# Tuning a minibinder against ribosomal protein uS2

The starting design is a 67-residue minibinder with three helices. Its target is uS2, a protein of the small ribosomal subunit of Chloroflexus aurantiacus. Every structure and binding change described here is computed, not measured in the lab.

Target sequence: MTQALPRVVTIRELLEAGAHFGHPTNRWNPKMKPYIFTARNGIHIIDLQKTVTGLSRAYQFITELTARGEKVLFVGTKKQAQEAVMEEAVRSGQFYINQRWLGGTLTNFATIKRRLKLLSDLEEQRDRGDFARLTKAEAAKLEEKIVRLNRVFAGLKGMDRLPGAVFIIDPRKEELAVREAVKEGIPIVAMVDTNCDPDPIDYVIPCNDDAIRGIRLMAGKIADAAIEGTRRREMSQE

Starting design: MTLAEEFYKLAKEFKELLEKFDHEEEGYIKLMEQIRKDLEEFEKKSEKEQKTIVEFYQYLLDLIKAE

Backbone model:
Amino acid sequence: MTQALPRVVTIRELLEAGAHFGHPTNRWNPKMKPYIFTARNGIHIIDLQKTVTGLSRAYQFITELTARGEKVLFVGTKKQAQEAVMEEAVRSGQFYINQRWLGGTLTNFATIKRRLKLLSDLEEQRDRGDFARLTKAEAAKLEEKIVRLNRVFAGLKGMDRLPGAVFIIDPRKEELAVREAVKEGIPIVAMVDTNCDPDPIDYVIPCNDDAIRGIRLMAGKIADAAIEGTRRREMSQE
Amino acid sequence: MTLAEEFYKLAKEFKELLEKFDHEEEGYIKLMEQIRKDLEEFEKKSEKEQKTIVEFYQYLLDLIKAE
């Protein structure tokens, strides 16, 4: 049937990252019950066996996806996630959104492509020296536009079609991204804490979603999977 | 074995395993602080809470040992 799941994380790594600490019991989503081991001192404790299994399933899926030539869009706009999301997407040759999710990013992708084309054109003009022909005010206006476009679109450069999957840190925070991915039929891999709705998530990784260490651990593993899948694709095309 | 005896045995064993962890990691520090607090307060807790604490440490030990 399915292949044996890859072993990608140890209990020690998860405990060092604090991945098992959920949210206060009164802030939970009851649908997370299957992922909760117990409650202590008013805080839910996440079942790390479910974390290990969920991450292994996600890892295998992302590896296979990228081996087919599809790309992953890493999504995490919360402060604790922004750096890891960018760094791990870049390291693995994938795309990212870490500043804010613009409505229509997936559901109106044609508009996103036009914005990316505009950004590319402006940067080429600047790099070619075309701004030297402009007044100081005109050049400053275009430089400012490049800066604004890069804040939102830097992580999408080179994305000429919808991603094969999205990796989301904290789907409650990223509700709009979740809704758009569901509408477009794009599989969702997510770090899901005890206060999130797991139902729209195809590959749930139950874990704390606030600690920088845990976020970097999980994003790093998803990036590793994408690197492996890309490597397999390159090998098979030779 | 009483719940207290079981807890103290589990806490000792768990601390020994934690010696191998990176002591600068936030998760390690939080685990050690939790153990310290549990050691101070265990016998003041209700039987229900004592059972939860024992189950928690037994669960973590079982997970680590299964690897």
């Amino acid at each position: 049937m399915t292949q044996a799941l890859p072993r990608v994380v140890t209990i020690r790594e998860l405990l060092e990252a604090g991945a098992h600490f959920g949210h206060p019991t009164n802030r939970w989503n009851p649908k997370m019950k299957p992922y909760i081991f117990t409650a202590r001192n008013g805080i839910h404790i996440i079942d790390l066996q479910k974390t290990v299994t969920g991450l292994s399933r996600a890892y295998q899926f992302i590896t296979e996806l990228t081996a087919r030539g599809e790309k992953v869009l890493f999504v995490g706009t919360k402060k604790q996630a922004q750096e890891a999301v960018m760094e791990e997407a870049v390291r693995s040759g994938q795309f990212y959104i870490n500043q804010r999710w613009l409505g229509g990013t997936l559901t109106n992708f044609a508009t996103i492509k036009r914005r990316l084309k505009l950004l590319s054109d402006l940067e080429e003009q600047r790099d070619r020296g075309d701004f030297a022909r402009l007044t100081k005010a005109e050049a400053a206006k275009l430089e400012e536009k490049i800066v604004r476009l890069n804040r939102v679109f830097a992580g999408l450069k080179g994305m000429d079609r919808l991603p094969g999957a999205v990796f989301i840190i904290d789907p409650r925070k990223e509700e709009l991204a979740v809704r758009e991915a569901v509408k477009e039929g794009i599989p969702i891999v997510a770090m899901v804490d005890t206060n999130c709705d797991p139902d729209p998530i195809d590959y749930v990784i139950p874990c704390n979603d606030d600690a920088i260490r845990g976020i970097r651990l999980m994003a790093g593993k998803i990036a590793d999977a994408a690197i492996e899948g890309t490597r397999r694709r390159e090998m098979s095309q030779e | 074995m009483t719940l207290a005896e079981e807890f103290y045995k589990l806490a000792k064993e768990f601390k020994e395993l934690l010696e191998k962890f990176d002591h600068e990691e936030e998760g390690y520090i939080k685990l050690m602080e939790q153990i310290r607090k549990d050691l101070e307060e265990f016998e003041k807790k209700s039987e229900k809470e004592q059972k939860t604490i024992v189950e928690f440490y037994q669960y973590l030990l079982d997970l680590i040992k299964a690897e």

The loop after the binder's first helix lies against a target helix. Binder F21 rests on target R12, L15 and E16, while binder G27, early in helix 2, shares a backbone hydrogen bond with that E16. Farther along, binder D38 pairs with target R40. Helix 3 lays F56, Y59, L63 and I64 across a largely hydrophobic target surface that includes I11, L15, F37 and I45.

Each mutant is made from, and compared with, the best design so far: the incumbent.

## Y59->W and E67->D

This mutant shows essentially unchanged predicted binding. On helix 3, tryptophan trades the tyrosine's hydrogen bonds to target D47 and L48 for broader packing over target F37, I45, D47 and L48. At the binder's tip, aspartate adds a salt bridge to target R7 and a hydrogen bond to the backbone of target R12. Gains and losses may cancel, and the starting design stays.

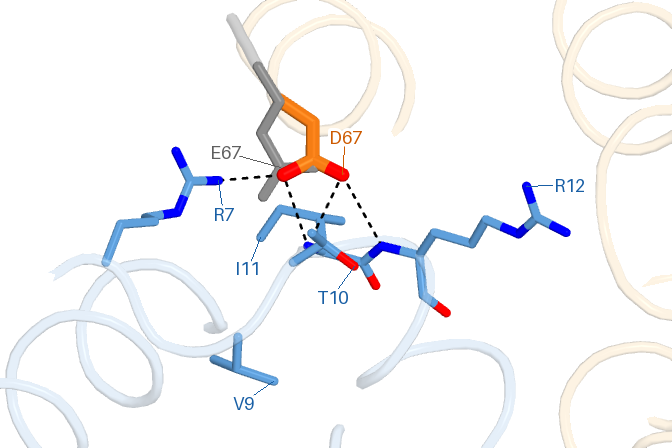
E67->D beside target R7, T10, I11 and R12, with the old side chain gray, the new one orange and target residues blue. Throughout, dashed lines are the polar contacts of just the one model drawn; the text counts only contacts that most of the models share.

## E26->P and E67->D

This mutant is predicted to engage the target slightly more strongly than the incumbent, and both mutations carry forward. At the start of helix 2, E26 only grazes target E16, whereas proline rests against target R213. D67 again reaches target R7 and R12. Proline often suits a helix's first turn, and removing an acid near E16 may help, but neither mutation is tested alone.

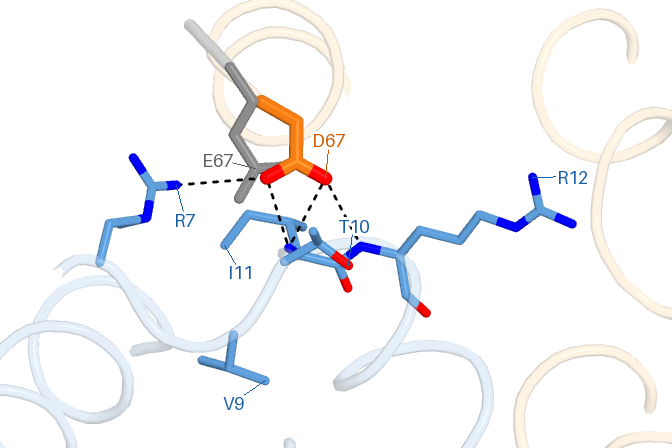
E67->D with target R7 and V9 through R12.

## Q34->E

Set against the incumbent, Q34->E is modelled as a roughly equivalent binder. The helix 2 glutamine skims target R40 and N41, while glutamate leans on target F21. Its new charge finds no salt bridge here, and Q34 stays.

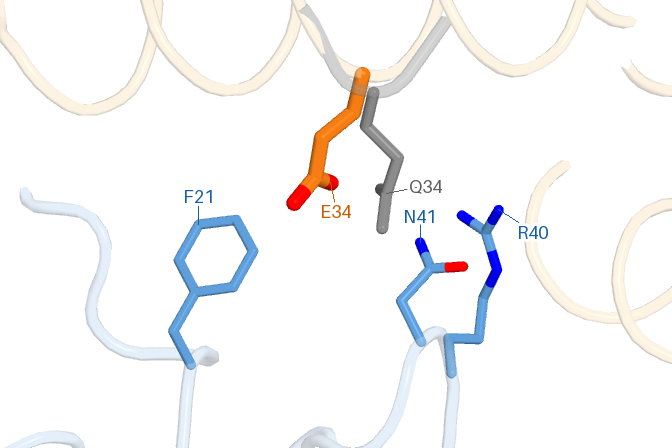
Q34->E near target F21, R40 and N41.

## L63->M

With L63->M, predicted binding is preserved. The helix 3 leucine already touches target I11 and Q49, and the longer methionine also reaches target L48. The extra reach brings no clear benefit, so leucine remains.

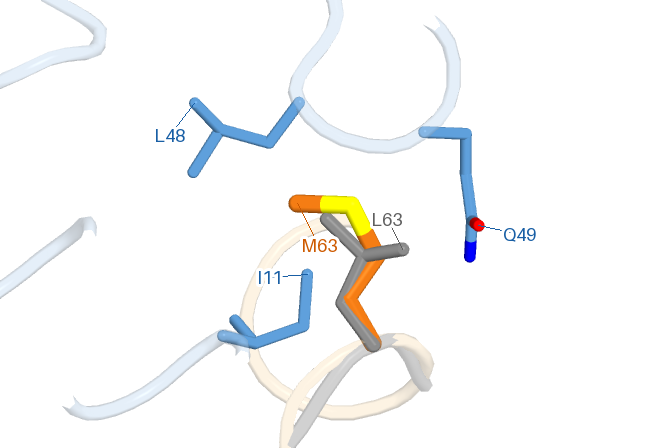
L63->M among target I11, L48 and Q49.

## K44->G

For K44->G, we'd expect binding on par with the incumbent's. Neither residue makes lasting contact with the target from this spot on helix 2, which probably explains the tolerance. The mutation is not kept.

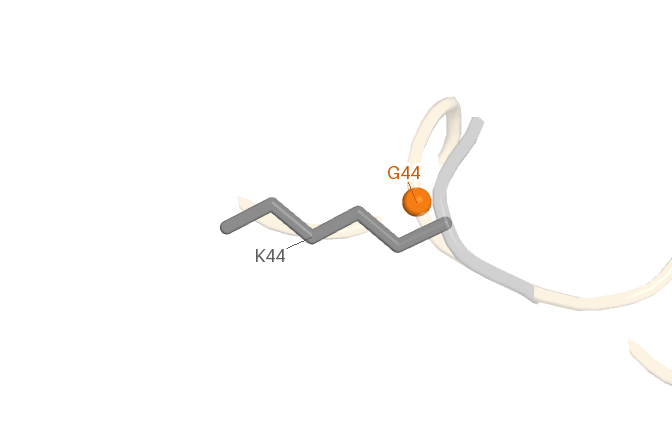
K44->G, with no target residue close enough to draw.

## G27->T

The G27->T mutant shows greatly reduced predicted binding. Glycine's backbone bonds directly to the backbone of target E16. Threonine still touches E16 and hydrogen-bonds to it, but nearby backbone bonds vanish, from binder K20 to target R12 and from binder D22 to target E16. A side chain here seems to disturb the close fit of the preceding loop. Glycine stays.

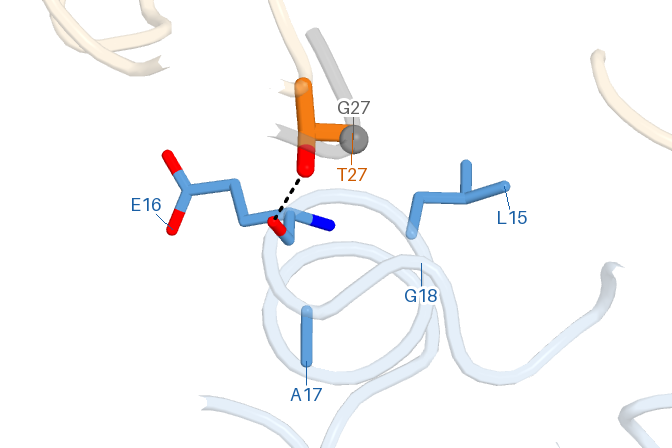
G27->T against target L15, E16, A17 and G18.

## F21->Y, Q34->Y and L60->W

This mutant is predicted to engage the target less strongly than the incumbent and is dropped. In the loop, Y21 keeps the phenylalanine's partners. The other positions go from glancing contact to real packing: Y34 on target F21 and R40, and W60, from helix 3, on target L15, H20, I45 and L48. These contacts don't explain the decline, though the added bulk may be hard to accommodate.

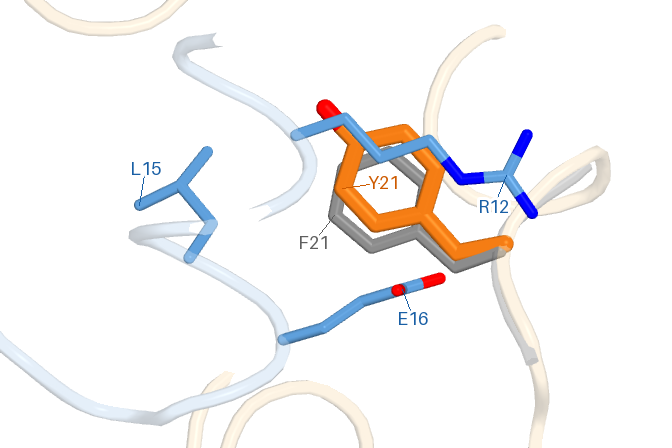
Binder F21->Y beside target R12, L15 and E16.

## E25->R, Y59->R and D67->I

Set against the incumbent, this mutant is a far weaker predicted binder and is discarded. It cannot be placed reliably on the target, so its contacts are unknown. In the incumbent, E25 and D67 form salt bridges with target R213 and R7, and Y59 lies on target F37. Removing acids and adding arginines plausibly clashes with this arginine-bearing surface, but no single mutation can be blamed.

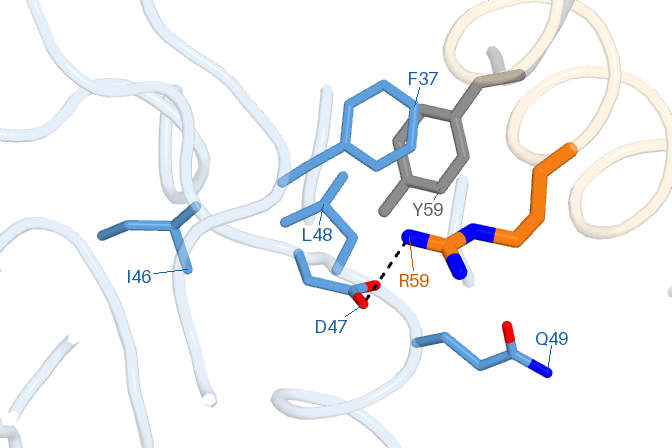
Y59->R with target F37, D47, L48 and Q49.

## E25->A

With E25->A, predicted binding is enhanced, and this mutant becomes the incumbent. The loop glutamate pairs with target R213 but also sits close to the negative charge of target E16. Alanine keeps the packing on E16 without the repulsion, and binder D22 takes over the salt bridge to R213. The binder thus appears to shed an unfavorable interaction at little cost.

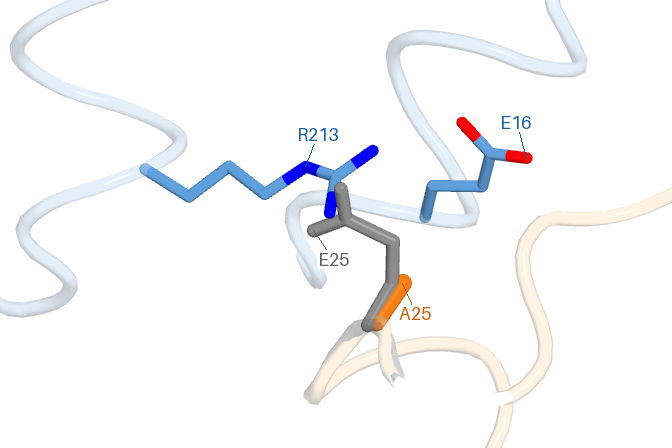
E25->A beside target E16 and R213.

## Q34->M, F56->Y and Y59->W

For this mutant, we'd expect stronger binding than the incumbent's, and all three mutations carry forward. On helix 3, Y56 keeps the phenylalanine's packing on target R40 and I45 and adds a hydrogen bond to target H20. W59 gives up the tyrosine's hydrogen bonds to spread over target F37, I45, D47 and L48. M34, like the glutamine, hardly meets the target. The aromatics may work well together, but their shares can't be separated here.

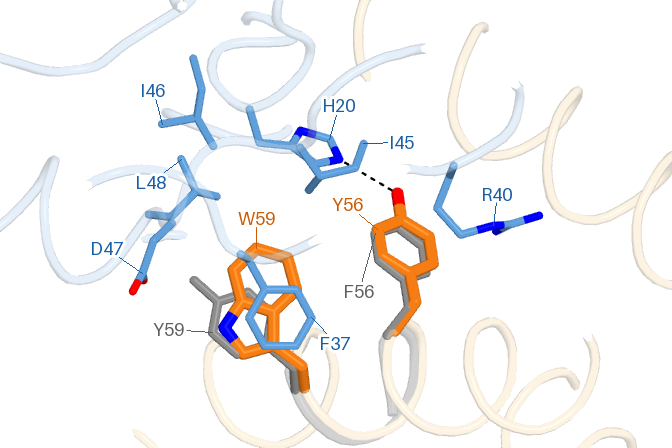
Y59->W and F56->Y with target H20, F37, R40, I45, D47 and L48.

## K45->A and L63->Y

This mutant shows slightly reduced predicted binding and is set aside. Alanine removes a positive loop charge near target R40 and makes no lasting contact of its own. Tyrosine keeps the leucine's contact with target I11 and adds target Q49. Both look harmless, so the contacts leave the small loss unexplained.

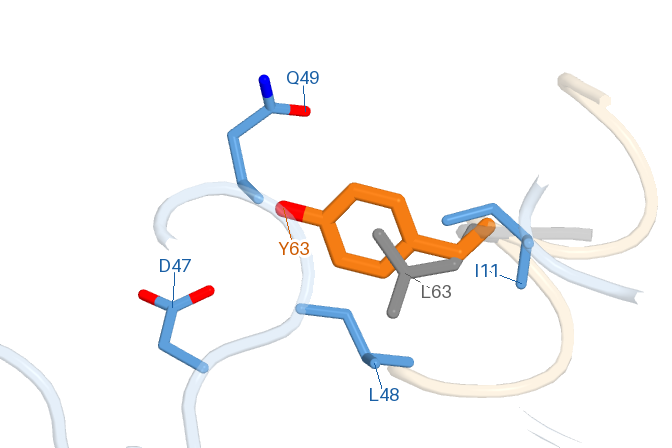
L63->Y near target I11, D47, L48 and Q49.

## L17->N, W59->Y and D67->E

This mutant is predicted to engage the target about as strongly as the incumbent, which stays. Position 17, on helix 1, is off the interface either way. Y59 regains hydrogen bonds to target D47 and L48 but covers less surface. E67 keeps the salt bridge to target R7 while losing the bond to target R12's backbone, suggesting that either acid can serve at the tip.

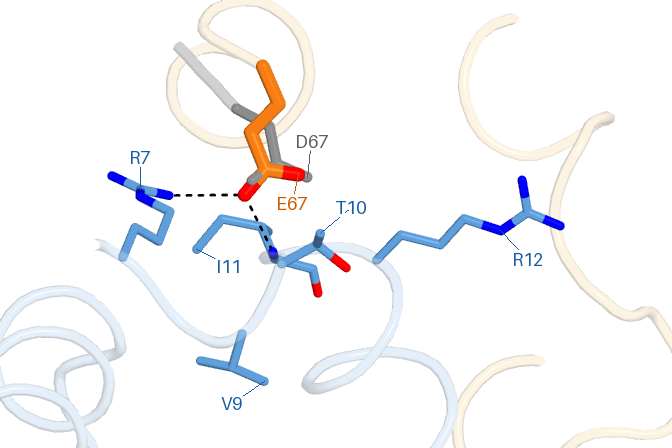
D67->E beside target R7, T10, I11 and R12.

## E6->K and K20->P

Set against the incumbent, this mutant is an equivalent binder in the prediction and is not adopted. Position 6 on helix 1 stays clear of the target with either charge. At that helix's end, P20 retains the lysine's hydrogen bond to target R12, presumably because the bond uses the binder's backbone.

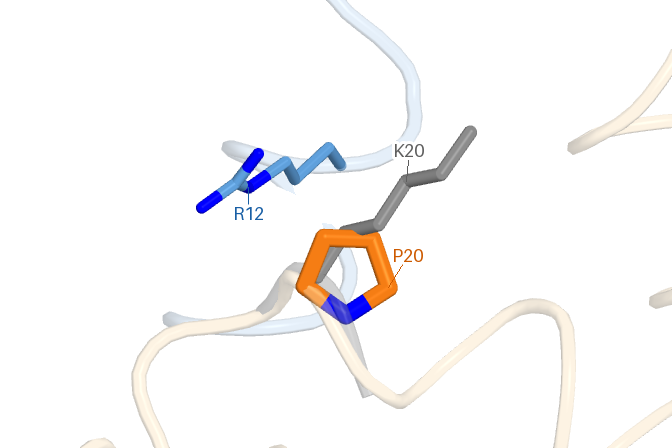
K20->P next to target R12.

## K20->Y and L60->V

With K20->Y and L60->V, computed binding is preserved. Tyrosine also keeps the backbone bond to target R12. On helix 3, valine settles against target L15, which the leucine only brushes. Both positions seem to have some latitude, and the incumbent stands.

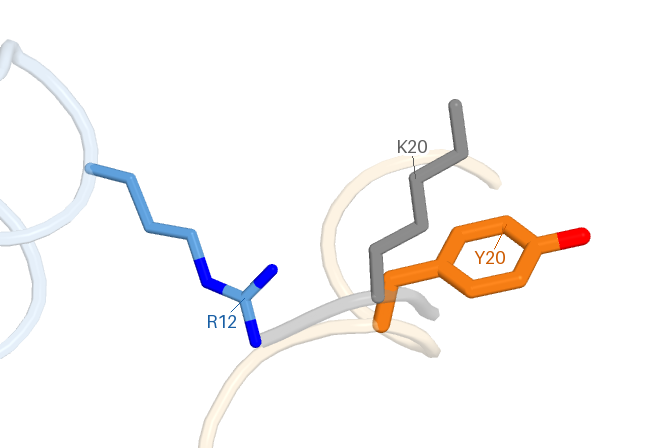
K20->Y next to target R12.

## T52->E

For T52->E, we'd expect binding much like the incumbent's. The helix 3 threonine sits at the fringe of target T38, A39 and R40, and glutamate finds no steady partner. Elsewhere, binder Y56 loses its bond to target H20 and binder D67 its salt bridge to target R7, hinting that neither link is essential. T52 stays.

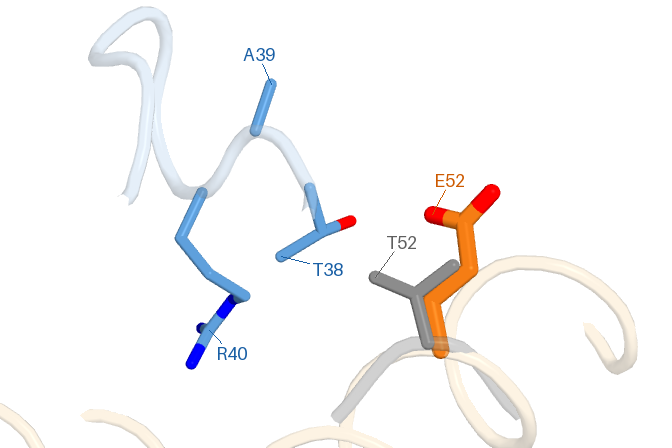
T52->E near target T38, A39 and R40.

## M34->E

The M34->E mutant shows about the same predicted binding. Glutamate turns the methionine's marginal contact into a salt bridge with target R40, while binder D67 loses its bridge to target R7. The changes may offset each other, or such charge pairs may simply count for little. M34 stays.

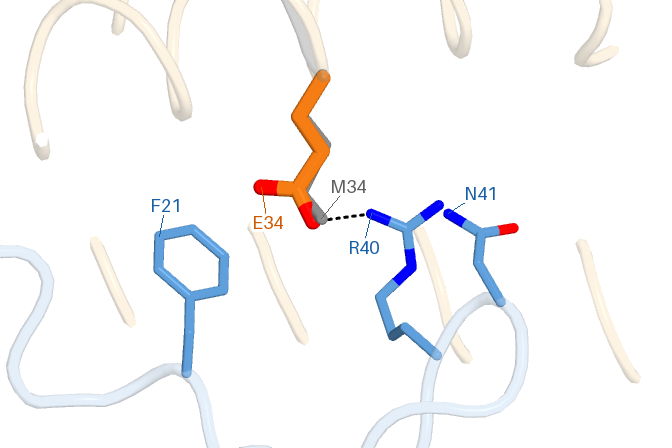
M34->E near target F21, R40 and N41.

## A25->Q, G27->L and L63->M

This mutant is predicted to engage the target far less strongly than the incumbent and is rejected. Q25 swaps alanine's packing on target E16 for a hydrogen bond to target R12, and M63 extends beyond target I11 to L48 and Q49.

L27 now lies on target R12, L15 and E16, the patch binder F21 normally covers. That phenylalanine loses L15 and E16, and binder K20 loses its bond to R12. Crowding by the leucine is a likely cause, given the result for G27->T, though it is not isolated here.

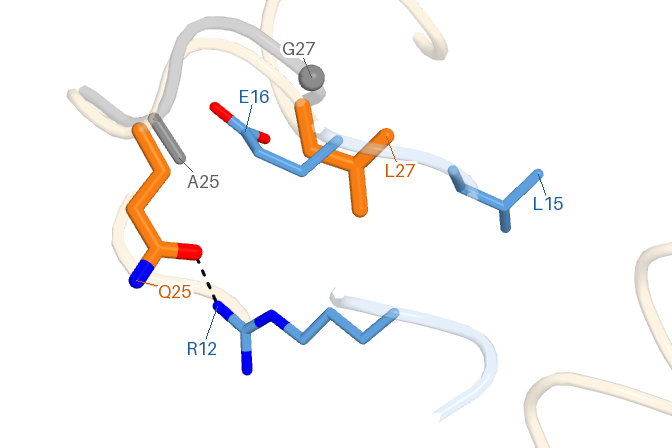
G27->L and A25->Q with target R12, L15 and E16, the old binder laid onto the new pose.

## G27->R and Y28->T

Set against the incumbent, this mutant is a much weaker predicted binder and is not kept. Arginine lies across target E16, A17 and G18 without glycine's backbone-to-backbone bond, while neighboring position 28 has little contact before or after. Binder A25, P26 and K30 lose their packing on target E16, R213 and F21, respectively. Again, a side chain at 27 appears to push its neighbors out of place, although Y28->T may contribute.

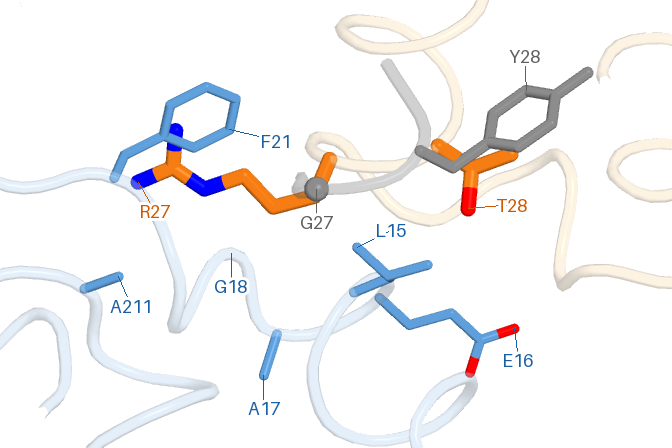
G27->R and Y28->T with target L15 through G18, F21 and A211.

## W59->Y

With W59->Y, predicted binding is diminished, so tryptophan stays. Tyrosine recovers hydrogen bonds to target D47 and L48 and touches target F37 and Q49, but gives up packing on target I45, D47 and L48. Binder Y56 also loses its bond to target H20, and binder P26 its contact with target R213.

The larger ring seems to suit this patch in this design. Its advantage may depend on context, since the swap comes out even when combined with L17->N and D67->E, as does Y59->W with E67->D in the starting design.

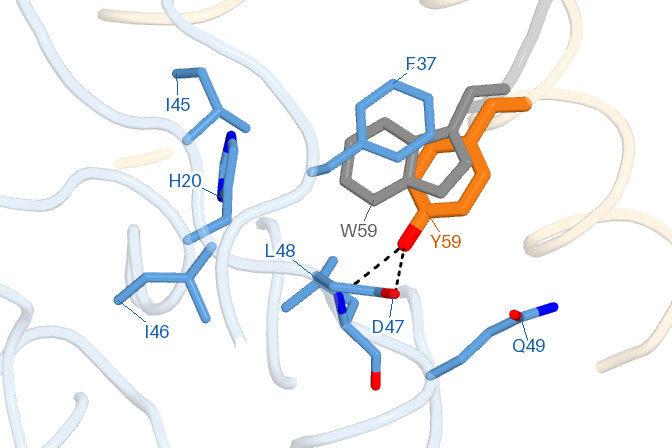
W59->Y among target H20, F37, I45, D47, L48 and Q49.

## The resulting design

The best design carries E25->A, E26->P, Q34->M, F56->Y, Y59->W and E67->D. Its predicted binding is far better than the starting design's, and its interface is modelled with confidence.

Final sequence: MTLAEEFYKLAKEFKELLEKFDHEAPGYIKLMEMIRKDLEEFEKKSEKEQKTIVEYYQWLLDLIKAD

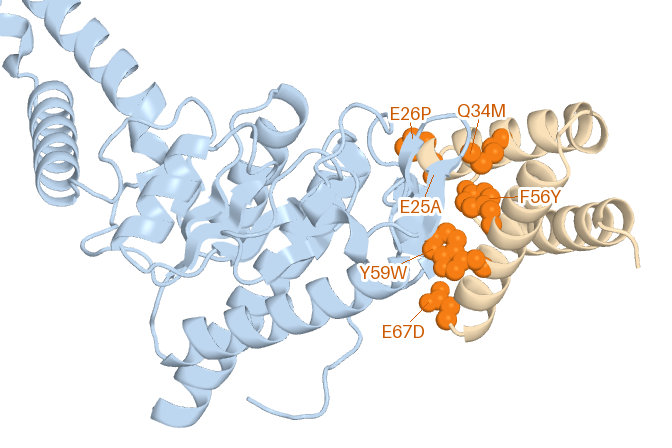
The whole final complex, with the target pale blue, the binder pale orange and the side chains that differ from the start as orange spheres.

## What this target wants

Around target R12, L15 and E16, the predictions favor a close backbone fit, with binder F21 packed alongside and glycine at 27. Every mutant with a side chain at 27 fares far worse. Small, neutral alanine is preferred to glutamate at 25, near target E16, leaving binder D22 to pair with target R213. Proline fits at 26, and position 20 accepts varied side chains.

Along helix 3, they favor aromatic coverage of target F37, I45 and L48, best seen with tryptophan at 59 alongside tyrosine at 56. Binder L31, L63 and I64 supply aliphatic packing on target I11 and L15. Acids at 38 and 67 complement target R40 and R7, although positions 31, 38 and 64 are never varied.

Besides bulk at 27, the predictions argue against combining lost acids with new arginines at the interface. Mutants that include large aromatics at 60 or 63 also fall behind, slightly in the case of 63, so added contact alone is no reason to expect tighter binding.